Researcher: The target is a resolvase/invertase-type recombinase catalytic domain-containing protein from Eubacteriales.

Target sequence: MNKYNGTYMYEGLLFIKSMMSFNNVMKQAVEDQAYAFKVGIECNDVAVDDGVSTSVDREQMRNLIEKLETGKYAVLVVEDIYDITRNPEDLMAMMDRINNLVVTIFDLGTMSARYNNHAVEC

Starting minibinder: SIDKMFKLLKFYIKNMDDLAEEFPEYEDELEELKKDAEELYEEIENFEDKDDEEEIKKFQEEVVELGAKFLALLVKIMKEKGEFENE

The predicted pose of the binder on its target:
């Protein structure tokens, strides 16, 4: 994968939920981008959630959805699917909403794609 | 949108062909996904009511599922080629 000439690359949006400083968040983003790149996901943009609110309707989640609504991204990359929300019913609803934008969710913590609450394995 | 679904399916098919050349030992698995992508493309192209929101949602879910299957295969290939040994 590291020898790809760009023909294997999904366009991704990286979502990071963290209370760290900006510099430390960007350092984590570089690491996450490198992991995503190994599986063919190029994340040139990052959406950051400062972790202050836990609501599924928080401003950072609305901003994330607005970015996805542009149609630019095929994959949303998260460090942990539960960074979206810890509430199971809200998580299922948000995942469905994201999938309806034709966006696949990839969870770096499990190194797996998430669909209908199930990891997809080959 | 229908246009995004077509763009993604074309992208998947091209990349499955390119990967099959690079990793011939996975050609059968890649060809199977490619056939699924081609069939889905034909279904989206040919369905009658382009304003049927339930049918569009069904296709959107199928495209996402196909993308997830392709990502899972990419993860499998990279694990078997040792690309994650830096953990």
């Amino acid at each position: 994968m590291n020898k790809y000439n760009g023909t294997y690359m999904y366009e991704g949006l990286l979502f990071i939920k963290s209370m760290m400083s900006f510099n430390n968040v960007m350092k984590q983003a570089v690491e996450d981008q490198a992991y995503a790149f190994k599986v063919g996901i190029e994340c040139n943009d990052v959406a950051v959630d400062d972790g202050v609110s836990t609501s599924v309707d928080r401003e950072q989640m609305r901003n994330l959805i607005e970015k996805l609504e542009t149609g630019k991204y095929a994959v949303l990359v998260v460090e942990d699917i539960y960074d979206i929300t810890r509430n199971p019913e809200d998580l299922m609803a948000m995942m469905d909403r994201i999938n309806n934008l034709v966006v696949t969710i990839f969870d770096l913590g499990t190194m797996s794609a998430r669909y209908n609450n199930h990891a997809v394995e080959c | 949108s229908i246009d995004k679904m077509f763009k993604l399916l074309k992208f998947y098919i091209k990349n499955m062909d390119d990967l099959a050349e690079e990793f011939p030992e996975y050609e059968d698995e890649l060809e199977e996904l490619k056939k699924d992508a081609e069939e889905l493309y034909e279904e989206i192209e040919n369905f009658e009511d382009k304003d049927d929101e339930e049918e569009i949602k069904k296709f959107q879910e199928e495209v996402v599922e196909l993308g997830a299957k392709f990502l899972a295969l990419l993860v499998k290939i990279m694990k078997e080629k040792g690309e994650f040994e830096n953990e």

All structures and outcomes here come from predictions, with no affinity measured.

What does S1R+E22R+E65K do in the first round?

Modeller: The modelled interface is about as good as before, so the starting design remains the parent sequence. On binder helix 1, Arg22 trades a faint touch on target Tyr4 for a hydrogen bond to Asn5's backbone. Arg1 finds no lasting partner, and Lys65 meets target Tyr115 as glutamate did.

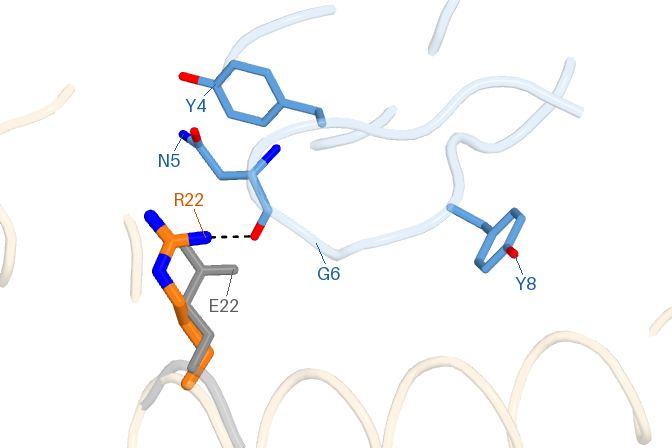
E22R near target Tyr4, Asn5 and Tyr8, with the old side chain gray, the new one orange and target residues blue. In every panel, a dashed line is a polar contact in that particular model; a bond that most other predictions lack is treated as absent in the text.

Researcher: And F11Y+G67L+L71N?

Modeller: That is a far poorer predicted binder, with no reliable placement. In the parent, binder Phe11 lies against target Tyr8, Met9 and Tyr10, while Leu71, on helix 3, meets Tyr10, Ile41 and Phe106. Adding polarity to these hydrophobic contacts, or bulk at Gly67, could be responsible.

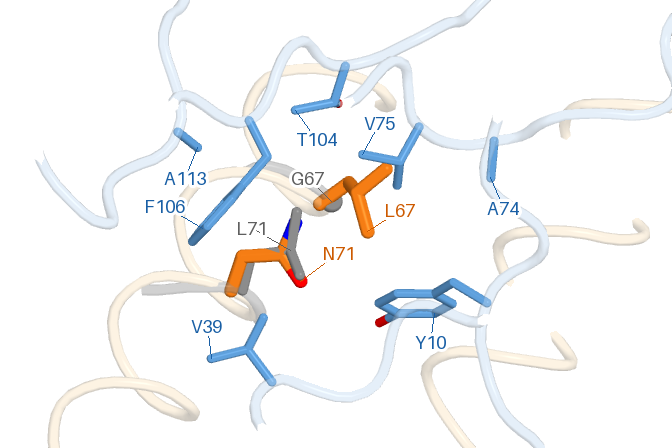
L71N and G67L with target Tyr10, Thr104 and Phe106.

Researcher: What about N15V+E83P+F84N?

Modeller: It is expected to hurt. Binder Val15 still touches target Tyr8, but cannot make asparagine's hydrogen bond to its backbone. In the binder's tail, Asn84 gives up phenylalanine's contacts with target Lys38, Val39 and Met111.

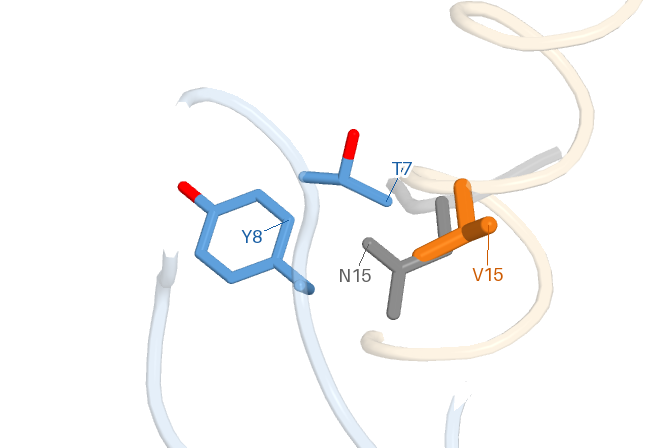
N15V beside target Thr7 and Tyr8.

Researcher: How does V64T+V75M+M78V fare, all on helix 3?

Modeller: The modelled interface deteriorates sharply. Binder Thr64 hydrogen-bonds to target Asn99's backbone but loses valine's contacts with Val102 and Tyr115, suggesting a site better suited to a nonpolar group. Binder Met75 reaches more of the target, with no net benefit.

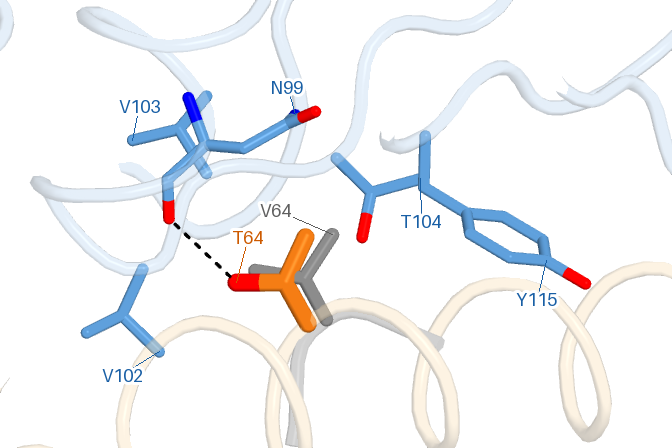
V64T among target Asn99, Val102, Thr104 and Tyr115.

Researcher: Next is E22N+L73F+F84S.

Modeller: Predicted binding is essentially unchanged, and the parent stays. Binder position 73 lets go of target Cys122 and position 84 leaves the target, while Met78 picks up target Lys38. Phe84 therefore seems dispensable, which points to Val15 or Pro83 in the third round.

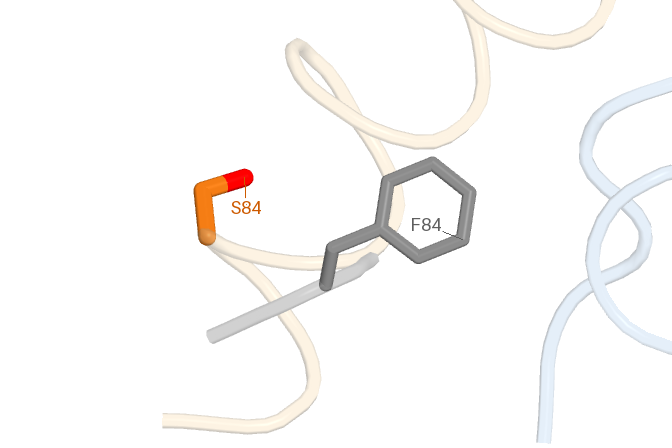
F84S, with the old binder laid onto the new pose and no target residue near enough to draw.

Researcher: What happens with N15T+L19G+L71M?

Modeller: This is a poorer predicted binder. Binder Thr15 lacks the hydrogen bond to target Tyr8, and Gly19 has no side chain to cover Tyr4 and Tyr8. Binder Met71 keeps target Phe106 but exchanges Ile41 for Val75 and Thr104. Any of these could contribute.

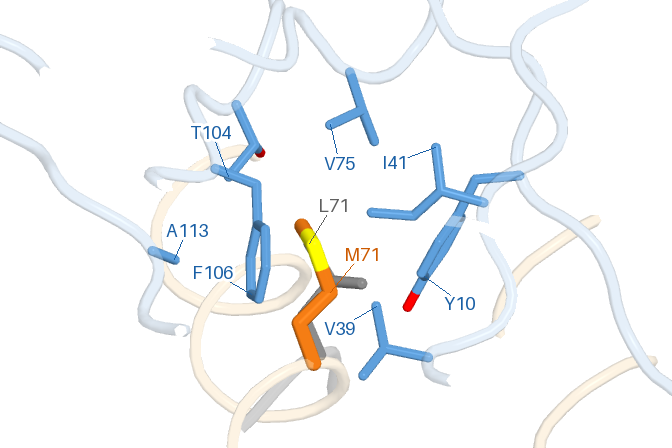
L71M amid target Tyr10, Ile41, Val75, Thr104 and Phe106.

Researcher: And S1G+L19F+Q60N?

Modeller: The modelled interface holds level, and the mutations are not kept. Binder Asn60 preserves glutamine's hydrogen bond to target Asn100's backbone, and Phe19 still covers target Tyr8. Those retained contacts may explain the tolerance.

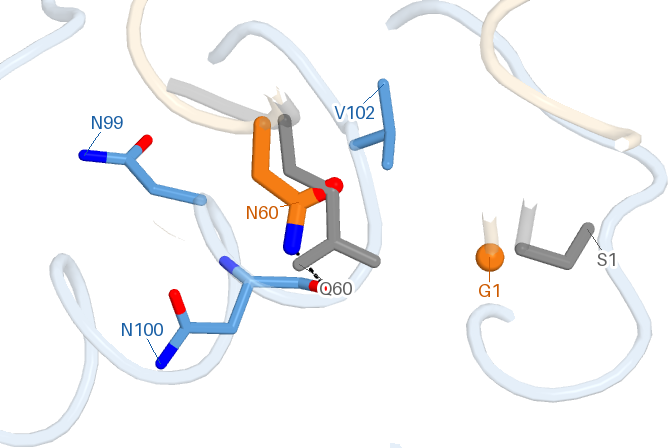
Q60N and S1G near target Asn99, Asn100 and Val102.

Researcher: What does K4M+M5F+D18Q do?

Modeller: It is expected to hurt badly. Binder Lys4 donates hydrogen bonds to the backbone of target Tyr73, Leu101 and Val102, which methionine's side chain cannot do. Binder Phe5 only grazes target Val102, and Val64 loses its backbone hydrogen bond to target Thr104.

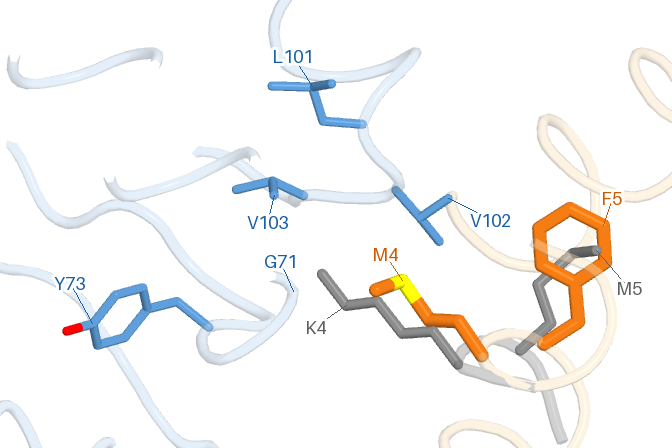
K4M and M5F by target Tyr73, Leu101 and Val102.

Researcher: How about K57D+L71R+A72L?

Modeller: Predicted binding is much poorer, and the binder cannot be placed with confidence. Binder Lys57 formed a salt bridge with target Asp96, which aspartate would repel. Arg71 would bring charge into a hydrophobic patch, and Leu72 might crowd target Val120.

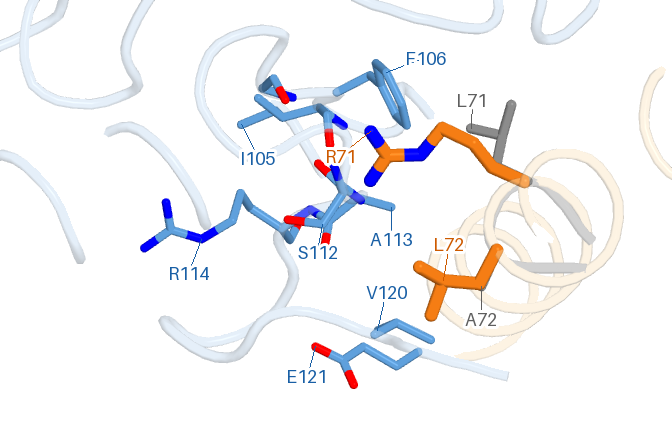
L71R and A72L, with the variant laid onto the earlier design's pose, near target Phe106, Ala113 and Val120.

Researcher: And N15Q+E61I+L71W?

Modeller: The modelled interface deteriorates greatly. Binder Trp71 hydrogen-bonds to target Val39's backbone, but the binder moves, losing its salt bridge to target Asp96 and backbone bond to Thr104. The large ring may force that move. Binder Gln15 also abandons target Tyr8 for Tyr4.

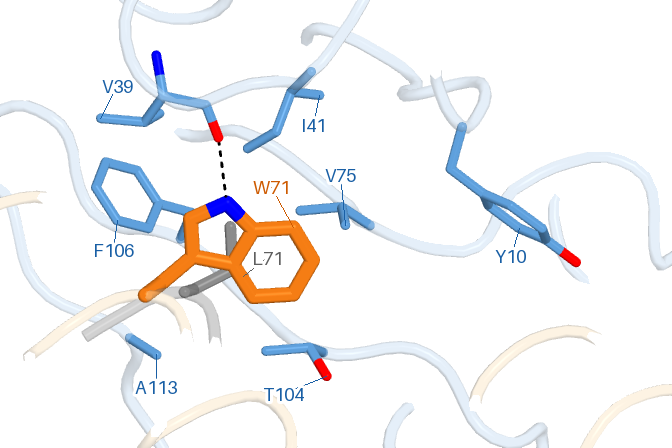
L71W among target Val39, Ile41, Thr104 and Phe106.

Researcher: What comes of K4Y+D18V+K76V?

Modeller: A poorer predicted binder. Binder Tyr4 touches target Val102 but makes none of lysine's backbone hydrogen bonds, the likeliest cost. Binder Val76 retains target Cys122, and Val18 only brushes the target.

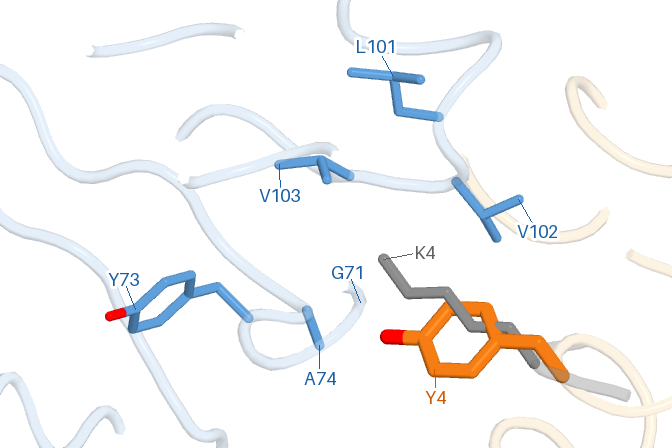
K4Y near target Gly71, Tyr73, Leu101 and Val102.

Researcher: Next is F11M+A72P+E87D.

Modeller: That is expected to hurt severely, and no dependable complex emerges. Binder Met11 removes the ring that lay along target Tyr8 to Tyr10, and Pro72 could distort helix 3. Binder Glu87, which hydrogen-bonded to target Tyr35, is shortened too, so the cause is unresolved.

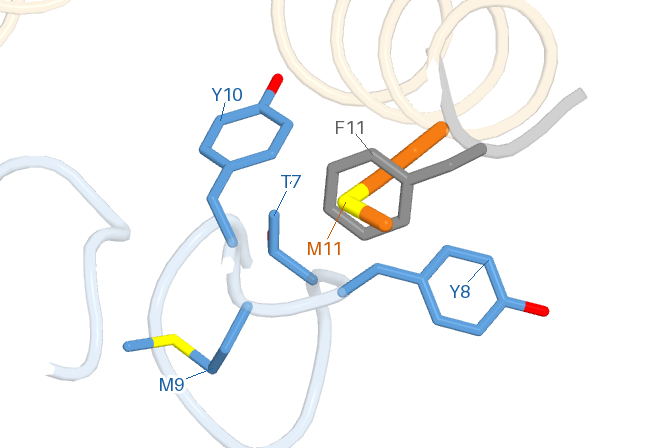
F11M beside target Tyr8, Met9 and Tyr10.

Researcher: What about K4R+A72S+L74F?

Modeller: The modelled interface is much worse, and the contacts do not clearly say why. Binder Arg4 keeps lysine's hydrogen bonds and adds one to target Gly71. Ser72 bonds to target Val120's backbone but leaves Glu121 and Cys122, while Phe74 gains contact with target Tyr8, Val39 and Gly40.

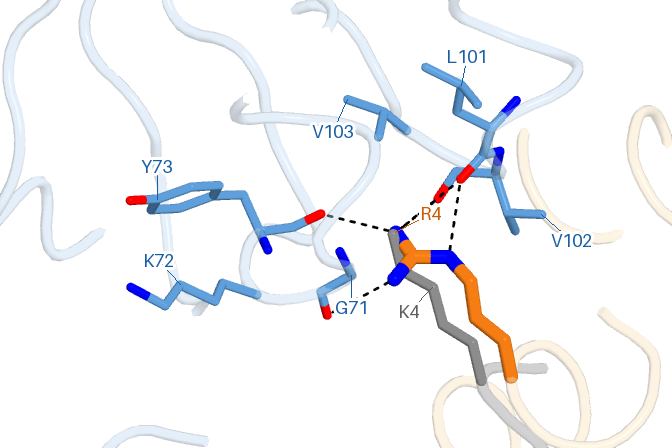
K4R with target Gly71, Tyr73, Leu101 and Val102.

Researcher: And K4R+V64I+F84W?

Modeller: It is a far poorer predicted binder, with no trustworthy arrangement. All three side chains grow. Binder Val64 sits against target Asn99, Val102, Thr104 and Tyr115, where isoleucine may not fit, though no mutation is isolated.

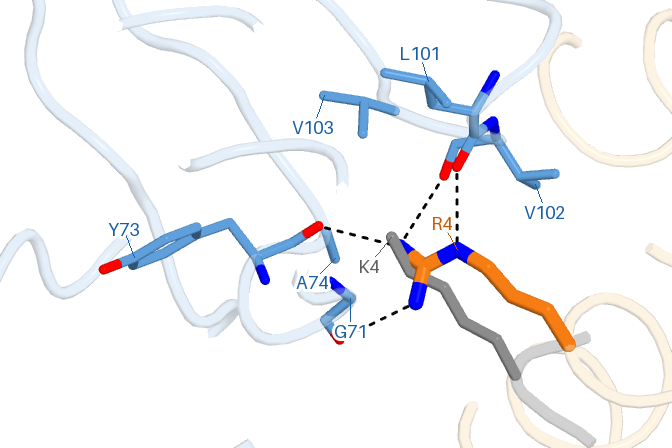
K4R near target Tyr73, Leu101 and Val102.

Researcher: How does M5F+V63P+K69R fare?

Modeller: The modelled interface deteriorates markedly, although few contacts change. Binder Phe5 still meets target Val102, but Pro63 scarcely reaches it. Proline lacks the backbone NH that a helix uses, so it may disturb helix 3 beside Val64.

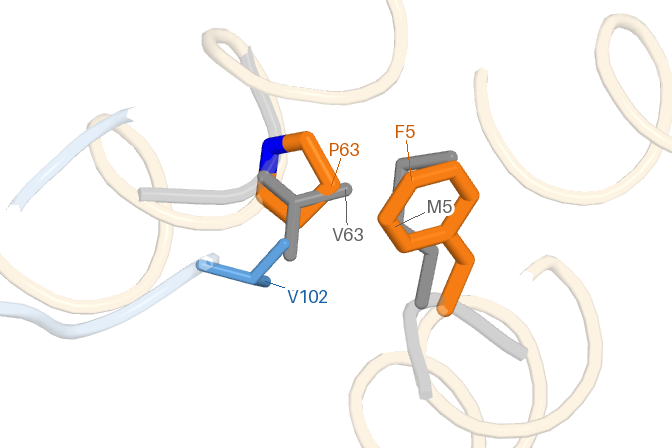
M5F and V63P beside target Val102.

Researcher: What does S1M+Y12W+K81E do?

Modeller: It is expected to help greatly, and becomes the parent sequence. Binder Met1 lies against target Leu101 and Val102, where serine hardly reached. Trp12 leaves target Tyr10 for Met9, whose backbone can accept a hydrogen bond from the indole NH. The binder resettles, bringing its Lys7 and Leu8 onto target Tyr10. Glu81 has no stable partner, so Met1 and Trp12 are the likelier contributors.

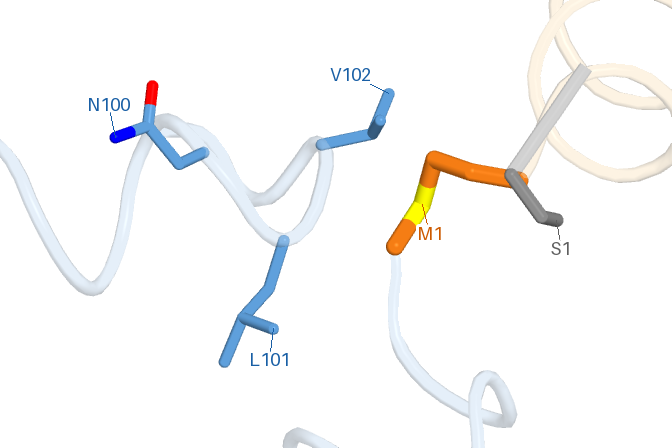
S1M beside target Asn100, Leu101 and Val102.

Researcher: From that parent, what about V64I+E65Y+L74Q?

Modeller: Predicted binding is far poorer. Binder Ile64 loses the backbone hydrogen bond to target Thr104, again suggesting limited room, although Tyr65 adds target Val120. Gln74 swaps leucine's contacts with target Tyr8, Met9 and Val39 for a hydrogen bond to Tyr10, which binder Lys7 and Leu8 release.

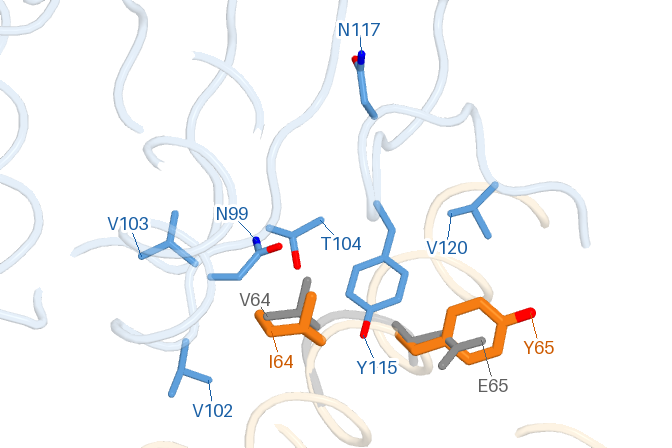
V64I and E65Y near target Val102, Thr104, Tyr115 and Val120.

Researcher: And E29K+E61Q+F84V?

Modeller: The modelled interface improves, and this becomes the parent sequence. Binder Glu61 sat near the like-charged target Asp96, whereas neutral Gln61 hydrogen-bonds to Asp96, Asn100 and Tyr115. That plausibly explains the gain, though E61Q is not tested alone. Lys29, on helix 2, just grazes target Cys122, and Val84 keeps only target Lys38.

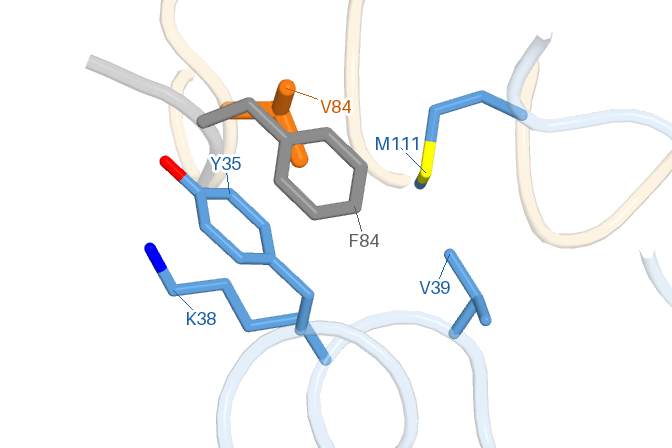
F84V with target Tyr35, Lys38, Val39 and Met111.

Researcher: What happens with F11K+W12F+L74I?

Modeller: It is expected to hurt. Binder Lys11 hydrogen-bonds to target Met9's backbone but gives up the ring's spread over Thr7 to Tyr10. Binder Phe12 cannot donate tryptophan's hydrogen bond, and Ile74 moves from target Tyr8 and Met9 to Val39.

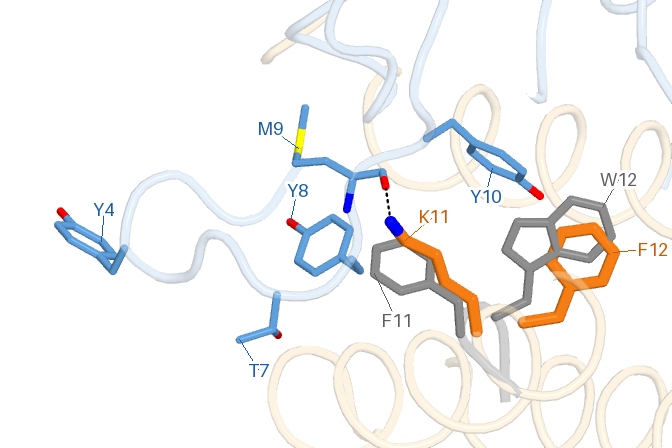
F11K and W12F along target Thr7, Tyr8, Met9 and Tyr10.

Researcher: Which design is best overall?

Modeller: The one carrying S1M+Y12W+K81E and E29K+E61Q+F84V. It is a far better predicted binder than the start, with a confidently modelled interface.

Final sequence: MIDKMFKLLKFWIKNMDDLAEEFPEYEDKLEELKKDAEELYEEIENFEDKDDEEEIKKFQQEVVELGAKFLALLVKIMKEEGEVENE

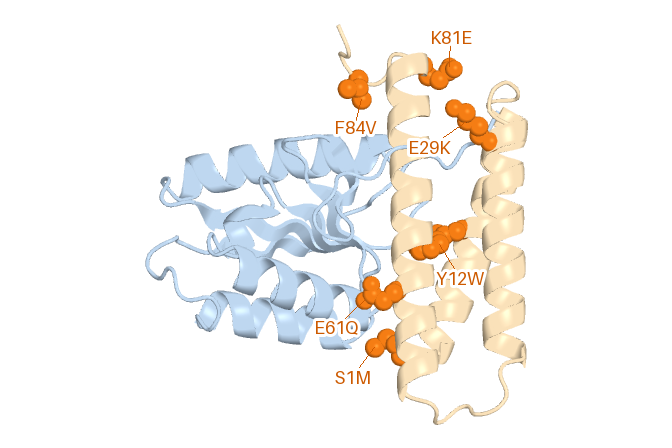
The final complex, with the target pale blue, the binder pale orange and side chains that differ from the start as orange spheres.

Researcher: What does this target want from a binder?

Modeller: The predictions favor a broad hydrophobic surface on helices 1 and 3, with well-placed hydrogen bonds, though the mutations came in groups and individual roles are inferred.

Along target Tyr8 to Tyr10, they favor aromatic Phe11 and Trp12, Asn15 bonding to the backbone, and Leu74. Around target Leu101 and Val102, they favor hydrophobic Met1 and the donor Lys4. On helix 3, they favor compact Val64 beside target Thr104, neutral polar Gln61 by Asp96, Leu71 against Ile41 and Phe106, and small Ala72 by Val120. Binder positions 22 and 84 appear more forgiving.

They disfavor acids facing target Asp96, prolines in helix 3, replacing binder Lys4 or Phe11, and larger or more polar side chains at binder positions 64 and 71. An extra hydrogen bond often fails to help when hydrophobic contact is lost with it.